# Fitting a nanobody to the surface of YoeB

A protein surface that mixes aromatic rings, charged side chains and exposed backbone poses an awkward problem. A binder has to cover the greasy parts without stripping water from polar groups that it cannot pair with. Here that surface belongs to the endoribonuclease YoeB from Ligilactobacillus, and the binder is a 116-residue nanobody.

Target sequence: MKLNVTFTTNAWNQMTEVIRTDKRMAKQVIKLIDDTVRNPFSGLGKPEPLKMELQGFWSKRVDKKNRMVYRVTSEAIEIIAIKGHYE

Starting nanobody: QVQLQESGGGLVQAGGSLRLSCVASGRTFGVDNVVWFRQAPGKERKFVAAIVETRTYYAESVKGRFTISRDNAKNTVHLQMNSLKPEDTAVYYCHSMDLALNKAYWGKGTQVTVSS

Predicted starting complex, target first:
């Protein structure tokens, strides 16, 4: 019943960089991921469905500058980015 | 072309019930993630309920009153809305994600109005 968490290579590289360079952001991303496993469509970070080339993906706010972009499958929360901002 | 069509909206007295339907044409839902949103006039579109295969999720404001379900035989997803309140008044939208094709679809919405 519990969703797995997967990272694309891009998202994983971003996560490892954040862990090395920004402990506050790393903590926020972990908190957001933990919440997203329980609440893929609600909860923390003002989840929103994305449009255009990212149609079918969702976004949660990590901080003012950064969003976590992810997809929900039957087995996992698939994270494709944790840095950057989409309009 | 794939289209989603919502139906079952209308005017209902507070405490009443409505059952919304979302039907796909041009394809089958299969195991698509299906999400209901609602948007009240002048407000942001908000999550209501979702179904991912057999797992269901609900916004706190509707938990215990609304039930989302899937009828694969009729290629339909339903939102049963009980104990309706004026605060539930909104246009309700169906959203579908085909995980195999990585494509998403929206319906045009159906109006729900709950009078006191």
């Amino acid at each position: 019943m519990k969703l797995n968490v997967t990272f694309t290579t891009n998202a994983w590289n971003q996560m490892t960089e954040v862990i090395r360079t920004d402990k506050r952001m790393a903590k926020q991303v972990i908190k957001l991921i933990d919440d997203t496993v329980r609440n893929p469509f609600s909860g923390l970070g003002k989840p929103e469905p994305l449009k255009m080339e990212l149609q079918g993906f969702w976004s949660k706010r990590v901080d003012k500058k950064n969003r976590m972009v992810y997809r929900v499958t039957s087995e996992a929360i698939e994270i494709i980015a944790i840095k950057g901002h989409y309009e | 072309q794939v289209q989603l069509q919502e139906s079952g909206g209308g005017l209902v007295q507070a405490g009443g019930s409505l059952r919304l339907s979302c039907v796909a044409s041009g394809r089958t839902f299969g195991v698509d993630n299906v999400v209901w949103f609602r948007q009240a006039p002048g407000k942001e579109r908000k999550f209501v309920a979702a179904i991912v295969e057999t797992r269901t999720y609900y916004a706190e404001s509707v938990k215990g009153r609304f039930t989302i379900s899937r009828d694969n035989a009729k290629n339909t997803v339903h939102l049963q809305m009980n104990s309706l309140k004026p605060e539930d008044t909104a246009v309700y939208y169906c959203h579908s994600m085909d995980l195999a094709l990585n494509k998403a679809y929206w319906g045009k919405g159906t109006q729900v109005t709950v009078s006191s």

Every complex below is a computed model, and every binding outcome is a prediction drawn from those models. Numbering runs sequentially along each chain rather than following an antibody scheme.

At the start, the nanobody's CDR2 loop lies against target Phe41 and Ser74, while CDR3 reaches target Gln55, Gly56 and Arg71. Framework residues Phe37 and Phe47 rest on target Trp58 and Phe41, respectively. All mutations are in the nanobody, each made on the running best.

## Mutant 1

Due to p.Arg55Asn + p.Thr56Ile in CDR2, the predicted interaction is reinforced. Asn55 keeps arginine's hydrogen bond to the backbone of target Ser74 but gives up its packing against target Leu3 and Ser74. Position 56 has no steady contact before or after. Nearby, binder Glu53 gains a hydrogen bond to target Ser74, while binder Asn33 loses one to the target Val72 backbone. Neither mutation can be credited alone, and both carry forward.

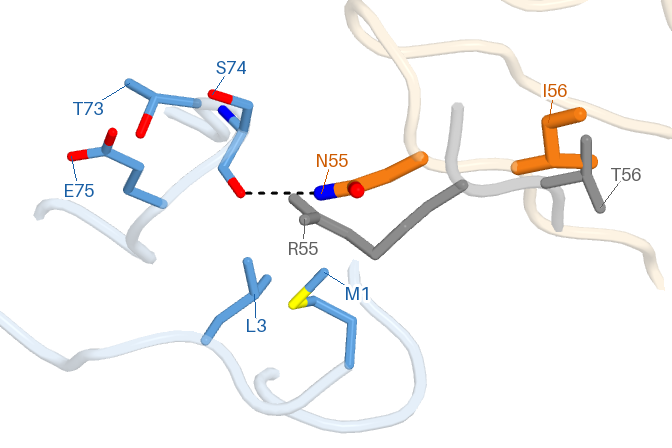
The p.Arg55Asn + p.Thr56Ile mutations near target Leu3 and Ser74, with old side chains gray, new ones orange and target residues blue. These views use one predicted model apiece and draw its polar contacts as dashes; the text counts only contacts that most of the models share.

## Mutant 2

Modelled engagement of the target by the p.Gly30Ser + p.Val52Thr + p.Tyr57Trp variant wanes sharply. The larger Trp57 adds contacts with target Leu3 and the Arg38 backbone, but Thr52 lacks valine's contact with target Thr73, and CDR2 loses its hydrogen bonds to target Ser74. Ser30 makes no steady contact. The new contacts may come at the cost of displacing the loop.

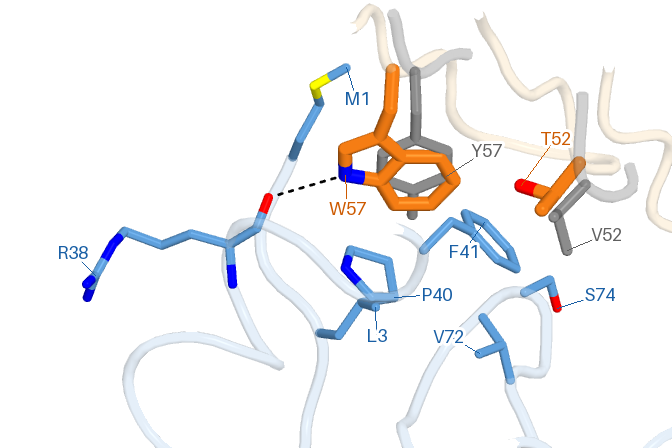
The p.Val52Thr + p.Tyr57Trp mutations with target Arg38, Pro40 and Phe41.

## Mutant 3

Following p.Met97Glu, the target is expected to be bound far better than by the running best. This CDR3 methionine lay against target Phe41 and Trp58. Glutamate fits against target Gly56 and Trp58 and hydrogen-bonds to the latter, plausibly because its carboxylate gives the indole NH a good partner. Binder Asn33 also regains its backbone bond. This becomes the running best.

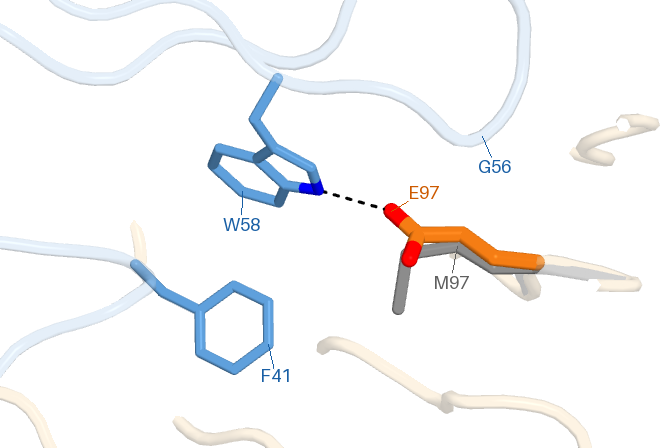
The p.Met97Glu mutation with target Phe41, Gly56 and Trp58.

## Mutant 4

In the model, the p.Ala50Trp variant looks like a far worse binder than the running best. Alanine's methyl group in CDR2 sits directly against target Phe41, and with tryptophan no reliable complex emerges. There is probably no room for the rings.

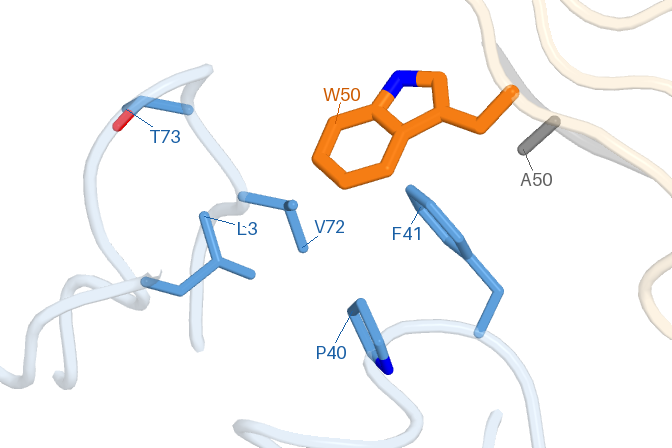
The p.Ala50Trp mutation beside target Pro40, Phe41 and Val72.

## Mutant 5

With p.Asn102Tyr, the predicted interaction is essentially undisturbed. This CDR3 position trades a hydrogen bond to target Arg71 for packing against target Phe57 and Arg71. The exchange seems even, and the mutant is set aside.

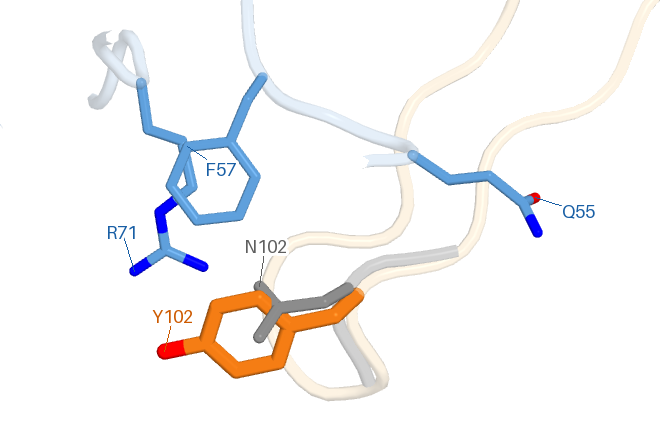
The p.Asn102Tyr mutation with target Phe57 and Arg71.

## Mutant 6

Predicted engagement by the p.Glu53Leu + p.Glu97Val variant falls steeply. The glutamates hydrogen-bonded to target Ser74 and Trp58, respectively, which neither hydrocarbon side chain can do. That may be why the model cannot place the nanobody with confidence.

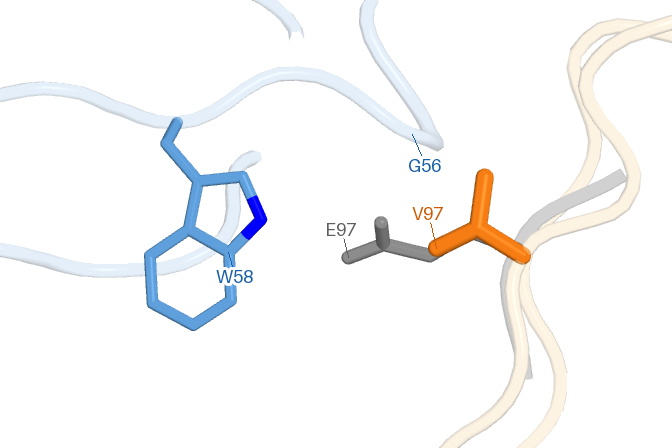
The p.Glu97Val mutation with target Gly56 and Trp58.

## Mutant 7

Following p.Tyr57Phe + p.Leu99Phe, binding is predicted to be far worse than with the running best. Binder Tyr57 lay on target Pro40 and Phe41, and Leu99 on target Arg71 and Thr73. The mutant finds no dependable orientation, so the lost hydroxyl at 57 and the added bulk at 99 both remain suspects.

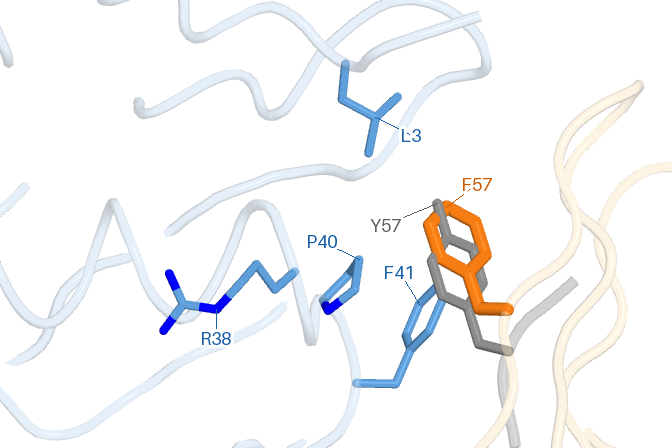
The p.Tyr57Phe mutation near target Pro40 and Phe41.

## Mutant 8

The modelled p.Val52Thr + p.Leu101Ala + p.Asn102Tyr variant looks like a better binder than the running best. This time Tyr102 both leans on target Phe57 and Arg71 and keeps a hydrogen bond to Arg71. Thr52 retains only valine's contact with target Phe41, and position 101 stays off the interface. CDR2 also rearranges its bonds: Thr54 takes over the target Ser74 backbone, while Asn55 turns to that of target Met1.

Tyr102 alone was neutral, so the gain presumably involves its companions. All three carry forward.

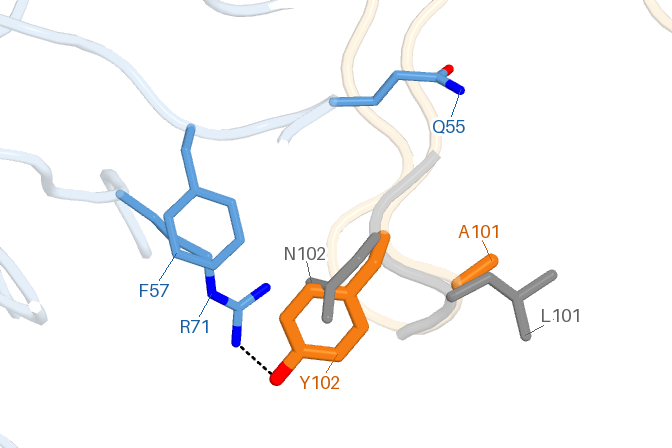
The p.Leu101Ala + p.Asn102Tyr mutations with target Phe57 and Arg71.

## Mutant 9

Due to p.Tyr57His + p.His95Asp + p.Glu97Arg, the predicted interaction is badly undermined. No trustworthy complex forms. Arg97 removes the hydrogen-bond acceptor facing target Trp58, His57 offers target Phe41 a smaller ring, and Asp95 puts a charge near target Pro49. Any of these could contribute.

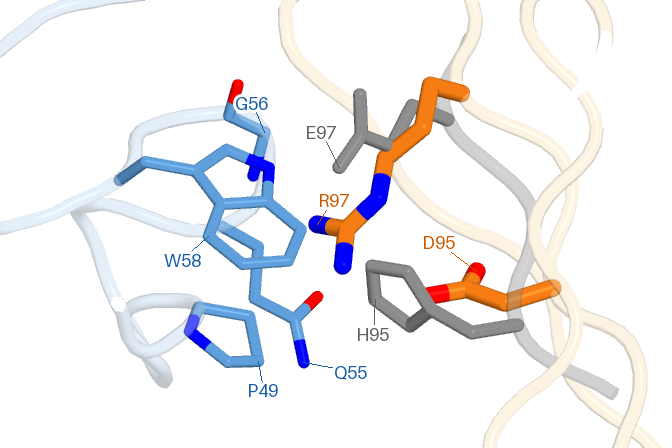
The p.His95Asp + p.Glu97Arg mutations with target Pro49 and Trp58.

## Mutant 10

Computed engagement by the p.Ala50Glu + p.Thr52Ser variant drops sharply. Both original residues touched target Phe41, and the nanobody's placement is now uncertain. Pressing a larger, charged group against that ring is probably costly, and serine removes a methyl group as well.

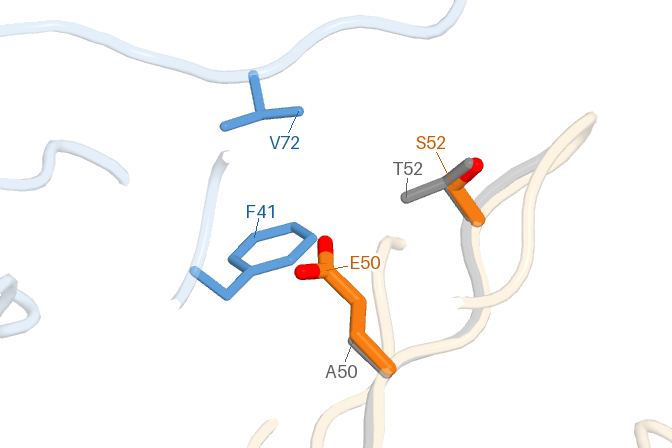
The p.Ala50Glu + p.Thr52Ser variant laid onto the earlier design's pose, with target Phe41 and Val72.

## Mutant 11

Following p.Gly30Ser, the target is expected to be bound about as well as by the running best. Neither residue at this CDR1 position makes steady contact, and glycine stays. With Ser30 harmless here and Thr52 part of an improved design, Trp57 becomes the likeliest culprit in mutant 2.

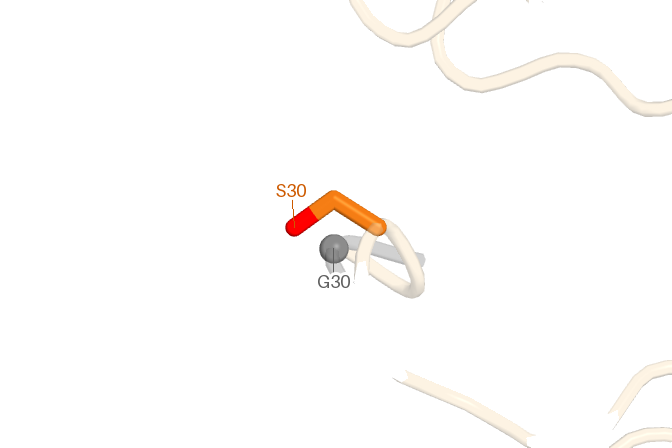
The p.Gly30Ser mutation, with no target residue close enough to draw.

## Mutant 12

The p.Glu53Arg + p.Tyr102Phe variant looks, by prediction, neither better nor worse than the running best. Arg53 preserves the contacts with target Ser74 and adds a salt bridge to target Glu75. Phe102 keeps the ring packing but loses the hydrogen bond to target Arg71. The effects may cancel, or both may be small. Neither mutation is kept.

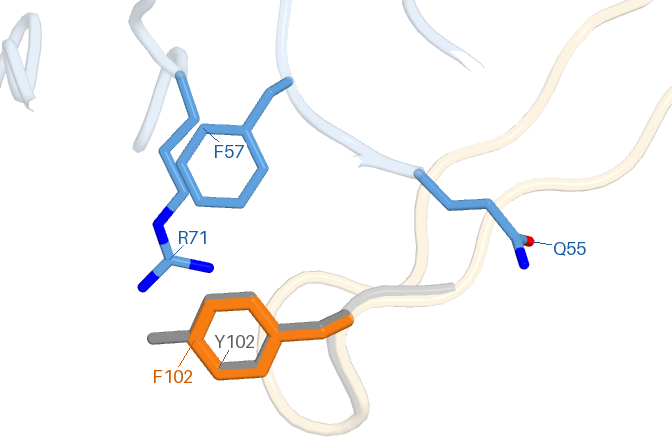
The p.Tyr102Phe mutation with target Phe57 and Arg71.

## Mutant 13

Due to p.His95Asp alone, the modelled interaction is severely weakened. Both residues merely graze target Pro49, although binder Trp106 now loses that proline and binder Glu97 loses target Gly56. The direct contacts explain little, but a second carboxylate near Glu97 might unsettle CDR3.

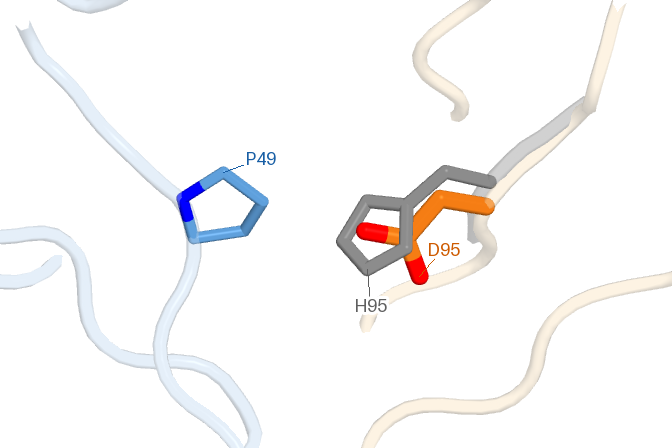
The p.His95Asp mutation beside target Pro49.

## Mutant 14

Predicted engagement by the p.Glu97Leu + p.Tyr102Arg variant wanes greatly. Leu97 still touches target Gly56 but cannot hydrogen-bond to target Trp58. Arg102 leaves target Arg71, perhaps repelled by its charge, and bonds to the backbone of target Glu53 and Gln55. Those new bonds apparently do not cover the losses.

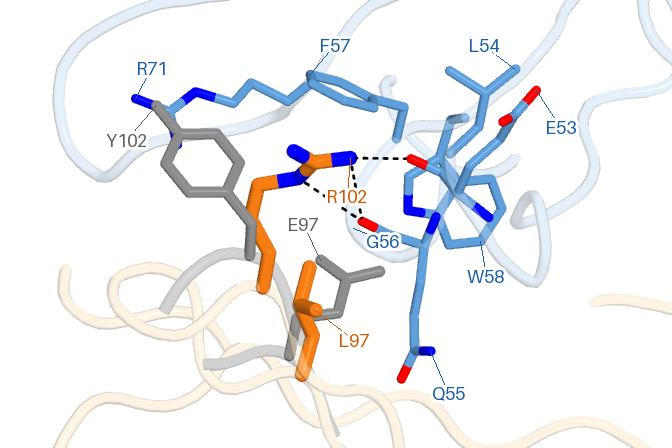
The p.Glu97Leu + p.Tyr102Arg mutations with target Glu53, Gln55, Trp58 and Arg71.

## Mutant 15

Following p.Thr54Ser + p.Asn55Leu + p.Leu99Glu, the expected binding is far poorer than the running best's. Positions 54 and 55 lose their hydrogen bonds to the target backbone, although Leu55 lies against target Met1 and Leu3. Glu99 keeps its main-chain bond to target Arg71 but loses leucine's packing there and, despite its opposite charge, forms no salt bridge.

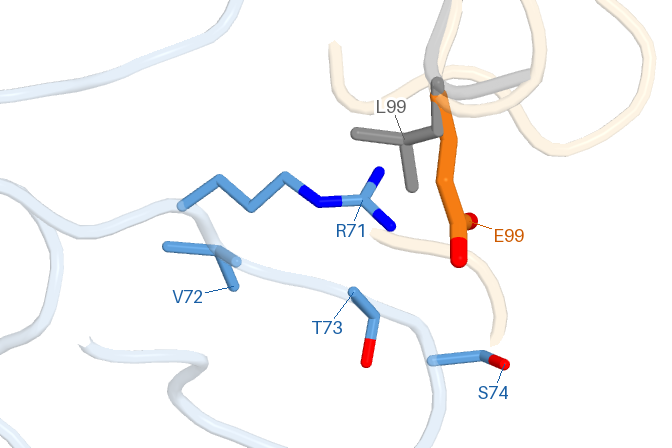
The p.Leu99Glu mutation with target Arg71 and Thr73.

## Mutant 16

The computed p.Glu53Tyr + p.Leu99Asp + p.Lys103Gln variant looks like a much worse binder than the running best. Tyr53 touches target Ser74 without hydrogen-bonding to it. Asp99 loses target Thr73 and only brushes Arg71, while position 103 remains peripheral. The loss at 99 is a plausible cause, though it is not isolated.

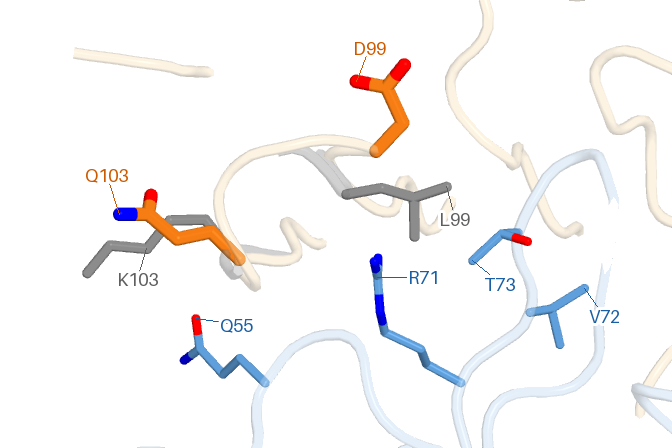
The p.Leu99Asp + p.Lys103Gln mutations with target Gln55, Arg71 and Thr73.

## Mutant 17

Due to p.Asn33Tyr in CDR1, the predicted interaction is strongly undermined. Asparagine bonded to the backbone of target Val72. Tyrosine instead presses against target Phe41 and Val72 and bonds to Trp58, while binder Val35 loses that tryptophan and binder Glu53 loses target Ser74. The ring seems to make its contacts at other residues' expense.

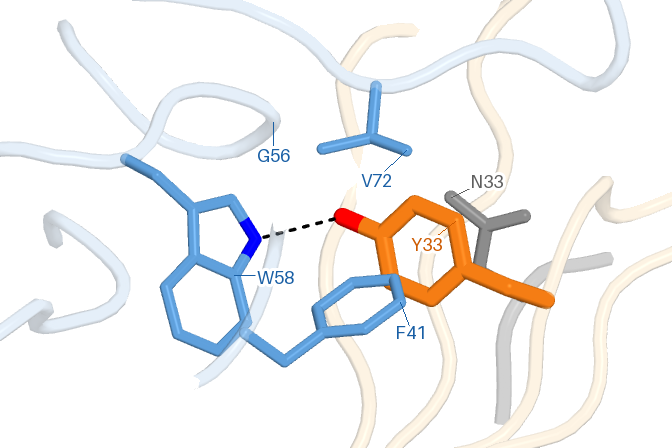
The p.Asn33Tyr mutation with target Phe41, Trp58 and Val72.

## Mutant 18

Modelled engagement by the p.Leu99Val + p.Ala104Leu variant declines steeply. The shorter Val99 keeps its main-chain bond to target Arg71 but no longer packs against it. Leu104 touches target Gln55 and Gly56 yet loses alanine's main-chain bond to Gln55. Either change in size could spoil the fit of CDR3.

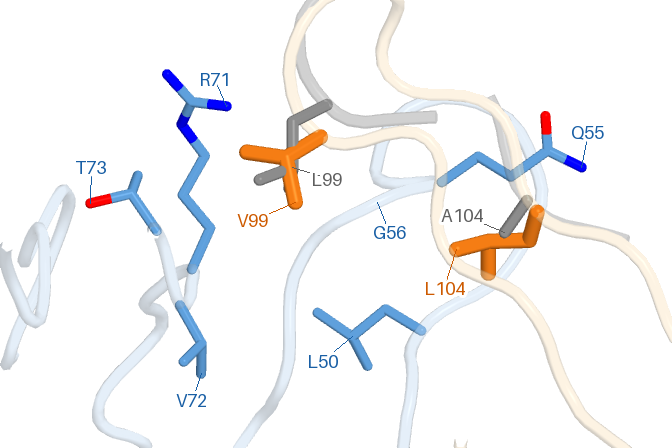
The p.Leu99Val + p.Ala104Leu mutations with target Gln55, Gly56 and Arg71.

## Mutant 19

Following p.Val35Ile, the target is predicted to be bound about as well as by the running best. Both CDR1 side chains rest against target Phe41 and Trp58, so the extra carbon appears to fit without helping. Valine stays.

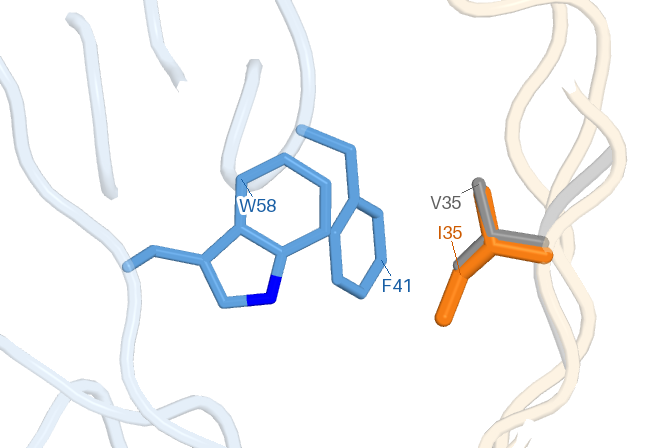
The p.Val35Ile mutation with target Phe41 and Trp58.

## What this target wants

The overall best is mutant 8, predicted to bind far better than the start. It carries p.Val52Thr + p.Arg55Asn + p.Thr56Ile + p.Met97Glu + p.Leu101Ala + p.Asn102Tyr.

Final nanobody: QVQLQESGGGLVQAGGSLRLSCVASGRTFGVDNVVWFRQAPGKERKFVAAITETNIYYAESVKGRFTISRDNAKNTVHLQMNSLKPEDTAVYYCHSEDLAAYKAYWGKGTQVTVSS

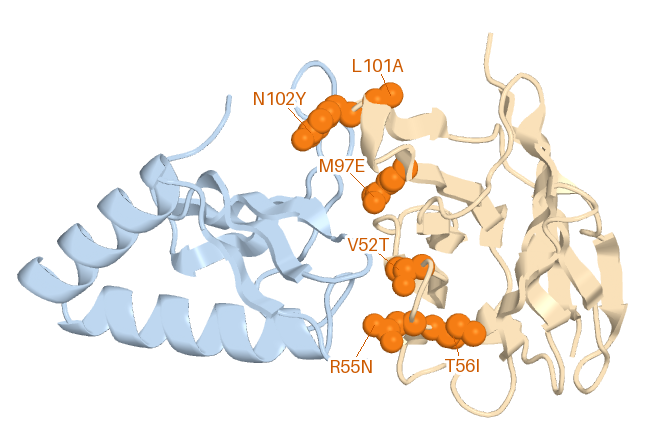
The final complex, with the target pale blue, the binder pale orange and side chains that differ from the start as orange spheres.

The predictions favor a close fit around target Phe41 and Trp58. Compact side chains at binder positions 35, 50 and 52 provide it, flanked by the rings of Phe37, Phe47 and Tyr57. Within that patch, glutamate at 97, hydrogen-bonded to target Trp58, gives the clearest single gain.

Around this core, the models favor small polar residues that pair with the target backbone: Asn33, Thr54 and Asn55. Beside target Arg71 they favor leucine at 99 and an aromatic ring at 102, although Leu99 is only ever replaced alongside other residues.

The predictions argue against bulk at binder positions 33 and 50, and against aspartate at 95. With less certainty, because the mutations come in groups, they also discourage charge at 50, tryptophan at 57 and replacing Glu97 or Leu99. Extra contacts are a poor bargain when they displace good ones already in place.